Biochemist: The target is the transglycosylase SLT domain-containing protein from Rhodospirillaceae bacterium TMED167: MAPDARQLRELVIKPALSEIELWSPAAEELVLGTAIIESRLSFIKQLGRGPALGLWQIEPDTHRDVYQNFLEYREGLYDQVMSLSAPGQTFEENLTSNMQYGAAICRLC

The starting minibinder is: DDDEEDKRFVRRMKRYFKRVLRLLKEEGDKFGLKLLVRLMKRLAESFGVDEDDLIEFFDDEEKETYRKVANQ

Folding the sequences together gives this model.
């Protein structure tokens, strides 16, 4: 279940940040470090029943704020982030199990 | 034993934070600086460490950068 940090970097984080055109060496390191600190790369739901979701432990309220206070004012970026989401899945499902989507939202938090 | 693992992890993260700060300054990424400071505060809260301990490896300019962003 725990992904290798090198695989997470190359297969999830770099592609996601490249898709939204916000990749850089620093951004890649930030997103990887956040996953390590928040979830230890070992769990995708908050232990102890809190609302945080995915490797980056993003709360639904935080996710809503990113859209309401940021993405709604950035049409191109909004479209790029939405292109990473899985059709037919809720935002919570995407944050929990769609690692590229979670990485992209982490970059914008 | 577990305390020693936590101390080694936190010390490793201090070096990591310094490295990322340098990358962010080189890139001129002010948004990324806010993300880094938030992440550092999260680690401080999670491990019960003082934010001043997290920046012990920062030089004076890096400390000033951290504090300026952290007080926004």
């Amino acid at each position: 279940m725990a992904p290798d940090a090198r695989q997470l970097r190359e297969l999830v984080i770099k592609p996601a940040l490249s898709e939204i055109e916000l990749w850089s060496p620093a951004a890649e390191e930030l997103v990887l470090g956040t996953a390590i600190i928040e979830s230890r790369l070992s769990f995708i739901k908050q232990l102890g029943r809190g609302p945080a979701l995915g490797l980056w432990q993003i709360e639904p309220d935080t996710h809503r704020d990113v859209y309401q206070n940021f993405l709604e004012y950035r049409e191109g970026l909004y479209d790029q982030v939405m292109s990473l989401s899985a059709p037919g899945q809720t935002f919570e499902e995407n944050l929990t199990s769609n690692m590229q989507y979670g990485a992209a939202i982490c970059r914008l938090c | 034993d577990d305390d020693e693992e936590d101390k080694r992890f936190v010390r490793r993260m201090k070096r990591y934070f310094k490295r990322v700060l340098r990358l962010l300054k080189e890139e001129g990424d002010k948004f990324g600086l806010k993300l880094l400071v938030r992440l550092m505060k999260r680690l401080a809260e999670s491990f019960g460490v003082d934010e001043d301990d997290l920046i012990e490896f920062f030089d004076d300019e890096e400390k000033e950068t951290y504090r300026k962003v952290a007080n926004q």

Structural biologist: Every structure and outcome here is computed, with no experimental confirmation.

Biochemist: Is the Y16F, L23M, F47L mutant worse at binding than the starting design?

Structural biologist: No, it's predicted to be better, and becomes the parent. In the binder's first helix, F16 still lies against target E29 and G33 but loses the tyrosine's hydrogen bond to the E29 backbone. M23 extends its contact from target A26 to P25 and E29. In the second helix, residue 47 shifts from target R40 to L41, while binder D6 gains a salt bridge to R40. No single change can take the credit.

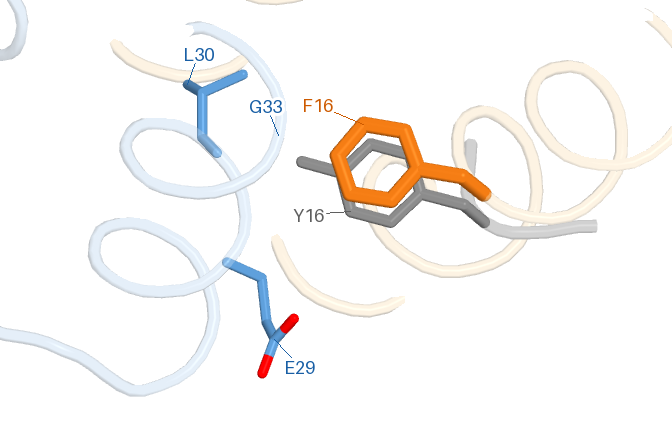
Y16F beside target E29, L30 and G33, with the old side chain gray, the new one orange and target residues blue. Each close-up shows one of several predicted models, with close polar atoms joined by dashes; the text goes by what most predictions agree on, which may be fewer bonds.

Biochemist: How would you classify F17M, R19S and L36M together?

Structural biologist: Strongly affinity-reducing, by prediction. Binder residue 17 loses its hydrophobic contact with target I37, and residue 19 its salt bridge to target E29. M36 still meets target L30. Losing the ring against I37 may matter, but these changes aren't separated.

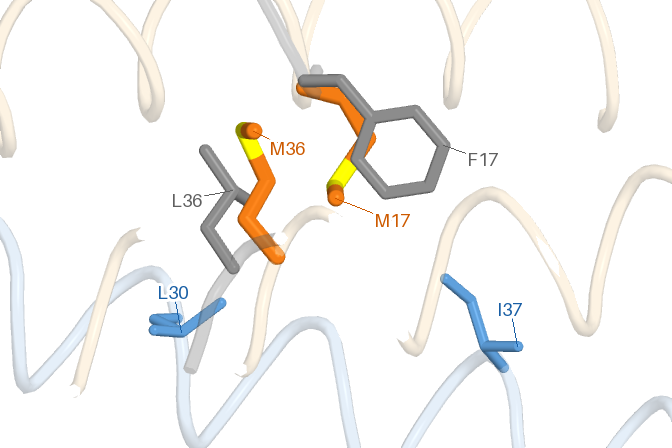
L36M and F17M with target L30 and I37.

Biochemist: Would you keep E5A or drop it?

Structural biologist: Drop it; predicted binding suffers badly. This first-helix residue hydrogen-bonds to target R40 through its backbone both before and after, so the contacts don't explain the loss.

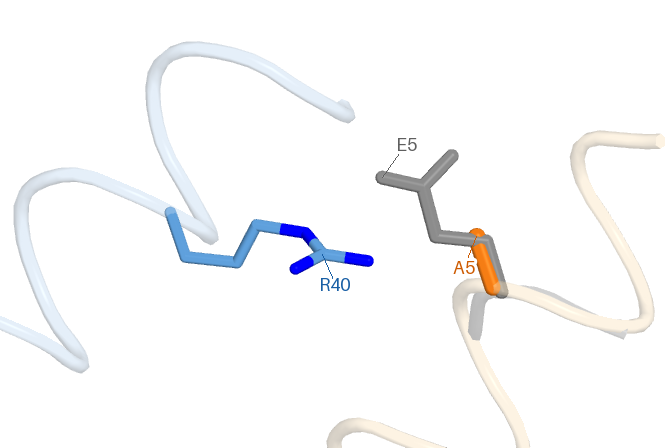
E5A near target R40.

Biochemist: What are D6L, M23Y and F31N likely to do to binding?

Structural biologist: Likely diminish it greatly; the binder can't be placed reliably. In the parent, D6 pairs with target R40, M23 covers target P25, A26 and E29, and F31 rests against target R107 and L108. Removing a charge, adding bulk or losing a ring could each be responsible.

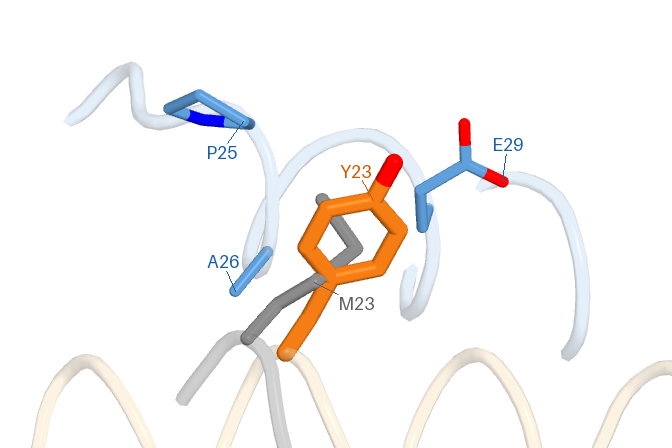
M23Y with target P25, A26 and E29.

Biochemist: Is L35Q a gain, a loss or neutral?

Structural biologist: A predicted gain, and the new parent. The second-helix leucine touches target L30, R107 and C109. Glutamine retains the L30 contact and hydrogen-bonds to the backbones of C106, R107 and C109, and to the R107 side chain. An amide, able to donate and accept, probably suits the exposed backbone where this target helix ends.

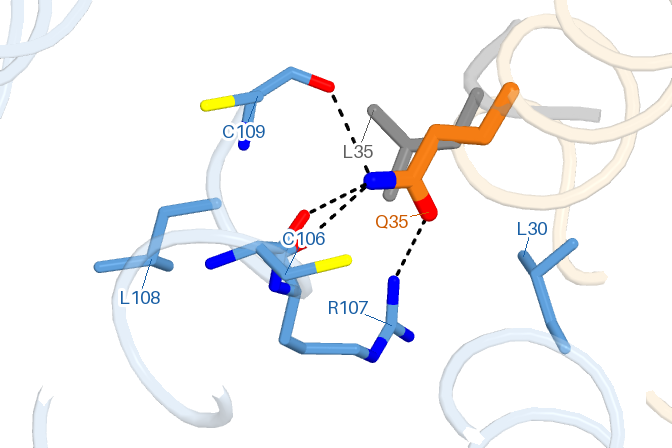
L35Q among target L30, C106, R107, L108 and C109.

Biochemist: How do you rate F9D for binding?

Structural biologist: Harmful, most likely. Binder F9 lies against target R40, and aspartate forms a salt bridge there instead. That apparently doesn't repay the loss of the ring's broad surface, perhaps because binder D6 already pairs with this arginine.

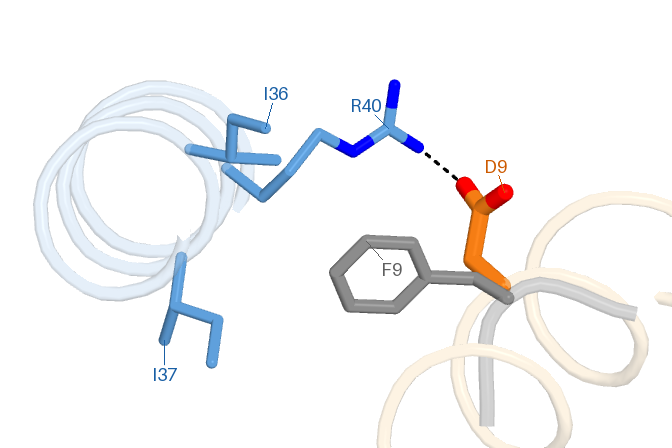
F9D with target I36, I37 and R40.

Biochemist: Does Q35E bind worse than the parent?

Structural biologist: Yes, far worse in the prediction, with no dependable binding arrangement. Glutamate has nearly glutamine's shape but cannot donate hydrogen bonds, and would put negative charge near the target's backbone carbonyls. That suggests the amide is what matters.

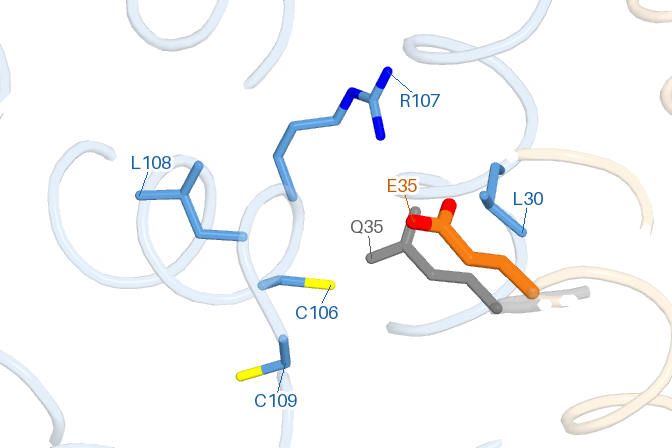
Q35E laid onto the parent's pose, with target L30, C106, R107, L108 and C109.

Biochemist: Which class do M23Q, E27Q and D29E fall into together?

Structural biologist: Predicted to be sharply affinity-reducing, and the complex becomes uncertain. Besides M23's patch, the changes involve binder E27, which hydrogen-bonds to target S24 and the A26 backbone, and binder D29, a loop residue paired with target R107. The substitutions look mild, but I can't tell which does the damage.

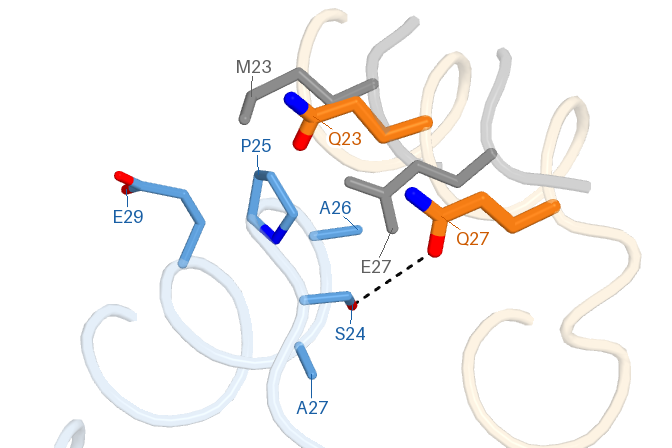
E27Q and M23Q with target S24, P25, A26, A27 and E29.

Biochemist: Keep or drop D29A?

Structural biologist: Drop it; modelled binding weakens. The binder's loop loses its salt bridge to target R107, and Q35 loses contact with target L30 and the R107 backbone. The aspartate may help hold that neighborhood in position.

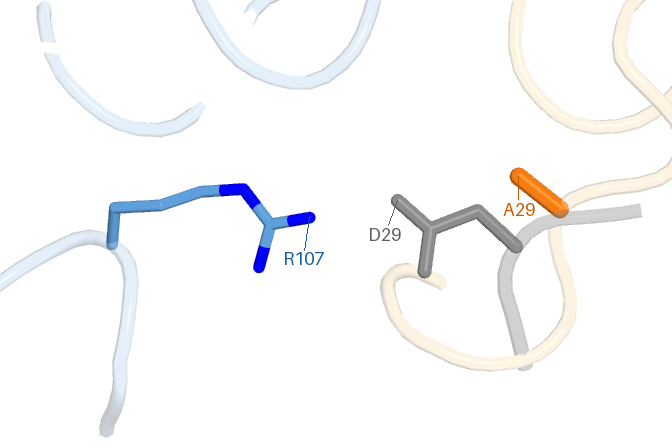
D29A near target R107.

Biochemist: What's R19M likely to do to binding?

Structural biologist: Likely nothing, so the parent stays. Binder R19's salt bridge to target E29 gives way to simple contact from methionine. Either the charge pair contributes little or the new contacts compensate.

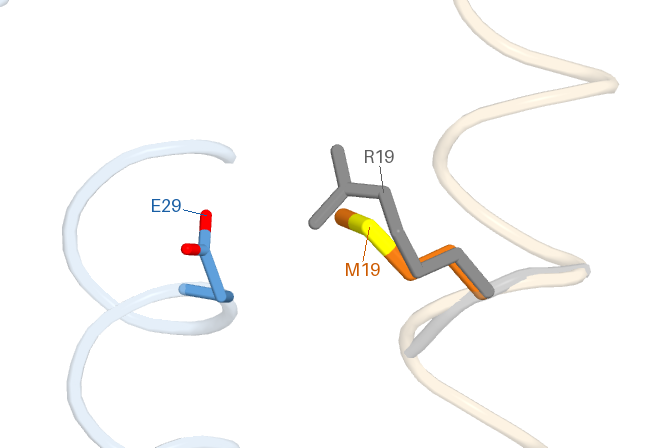
R19M beside target E29.

Biochemist: What label does F16E get?

Structural biologist: Neutral, as predicted binding goes, and it isn't carried forward. The binder loses a ring against target E29 and G33 and puts a negative charge near E29. That sounds unfavorable, and the contacts don't explain why it's tolerated.

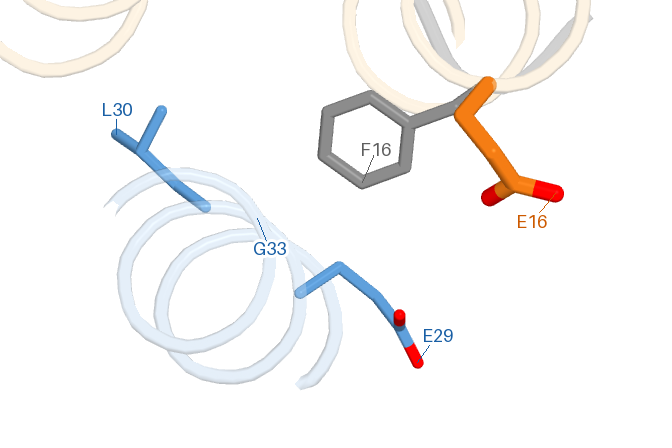
F16E with target E29, L30 and G33.

Biochemist: Your rating for M23F?

Structural biologist: Very harmful, most likely; no trustworthy placement emerges. Flexible methionine fits across target P25, A26 and E29, where a rigid ring may be too bulky. That agrees with the mutant containing M23Y, and here the change stands alone.

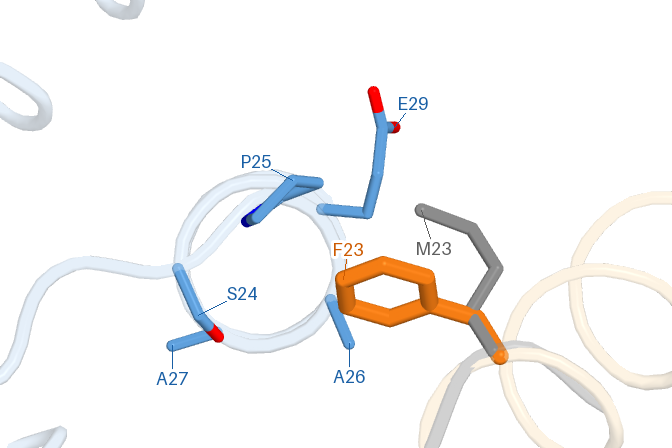
M23F laid onto the parent's pose, with target S24, P25, A26, A27 and E29.

Biochemist: Is R19N a worse binder than the parent?

Structural biologist: No, they're predicted to be comparable, and the parent stands. Asparagine gives up the salt bridge to target E29 and makes no lasting contact of its own. Together with R19M, this suggests the bridge is dispensable.

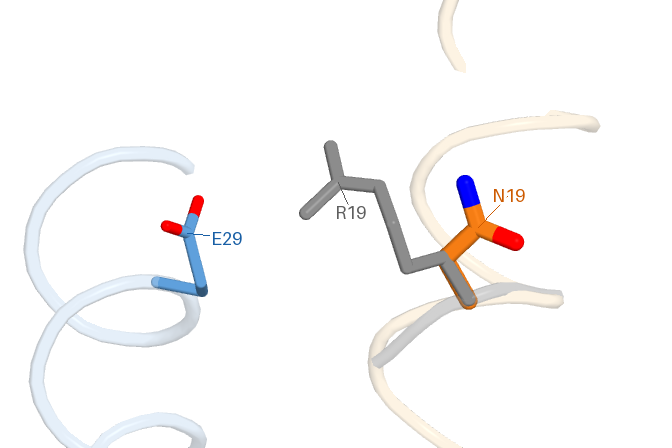
R19N near target E29.

Biochemist: Is E5M affinity-enhancing, affinity-reducing or neutral?

Structural biologist: Affinity-reducing, as modelled. Binder E5 only grazes target R40 in this parent, and methionine has no consistent partner. Alanine also hurts here, so the negative charge might help near R40, though the contacts don't establish that.

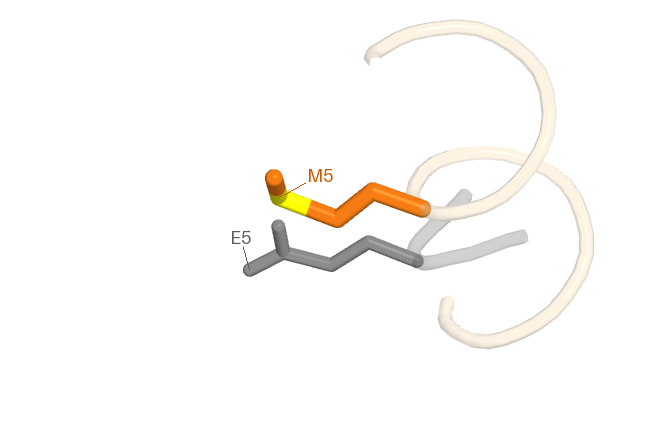
E5M, with no target residue close enough to be drawn.

Biochemist: Would you keep R38P?

Structural biologist: No; computed binding falls steeply. Binder R38 hydrogen-bonds to the backbone of target C109, and proline loses that bond. It probably also distorts the second helix, which carries Q35, so the missing bond may be only part of the cost.

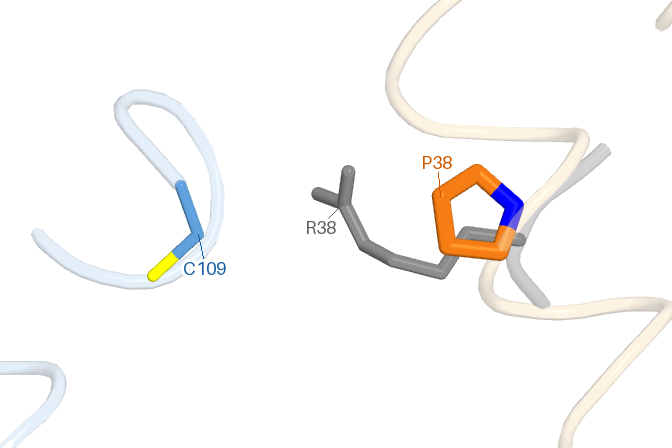
R38P near target C109.

Biochemist: What would L24M, L36F and L39F do together?

Structural biologist: Likely diminish binding. Binder M24 adds target L30 to its contact with A26, F36 still meets L30, and F39 still meets target T34 and I37. With those partners retained, the contacts give no clear cause, though larger side chains may fit less comfortably.

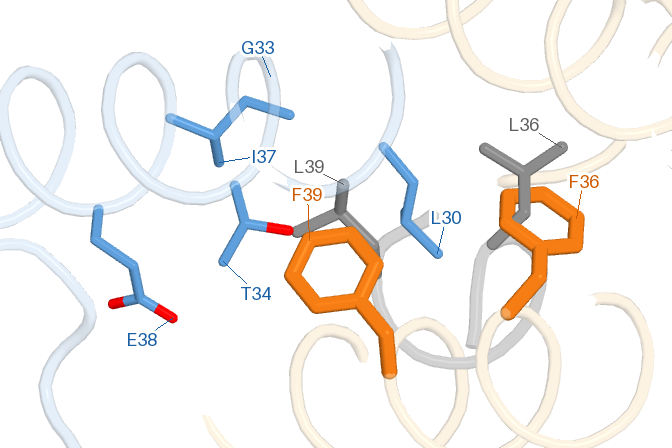
L39F and L36F with target L30, G33, T34, I37 and E38.

Biochemist: Which design comes out best overall?

Structural biologist: The one carrying Y16F, L23M, L35Q and F47L, predicted to bind far better than the start: DDDEEDKRFVRRMKRFFKRVLRMLKEEGDKFGLKQLVRLMKRLAESLGVDEDDLIEFFDDEEKETYRKVANQ

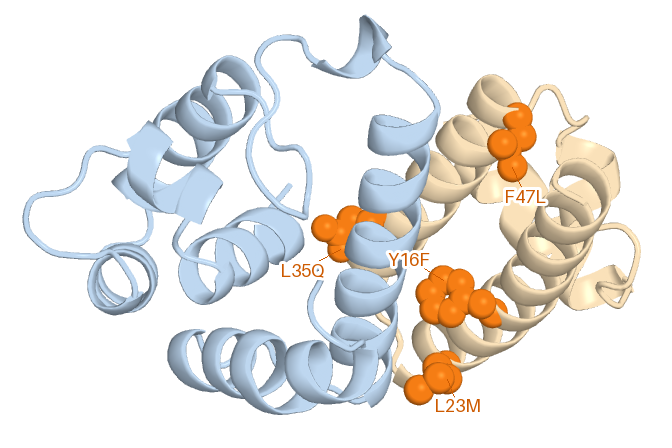
The final complex, target pale blue and binder pale orange, with side chains that differ from the start as orange spheres.

Biochemist: So what does this target want from a binder?

Structural biologist: The predictions favor a hydrophobic center, with binder M13, F17, L36 and L39 covering target L30, T34 and I37, and flexible M23 over target P25 and A26. At the target's C106 to C109 end, they favor a neutral amide at binder position 35, supported by acidic D29 and by R38 in an intact helix. Target R40 is met by the binder's aromatic F9 and acidic D6, and nearby E5 is best retained. Binder E27 hydrogen-bonds to target S24, though its contribution isn't isolated. Positions 16 and 19 tolerate quite different side chains.

The predictions disfavor a ring at binder position 23, an acid at 9 or 35, alanine at 29, proline at 38, and enlarging 24, 36 and 39 together.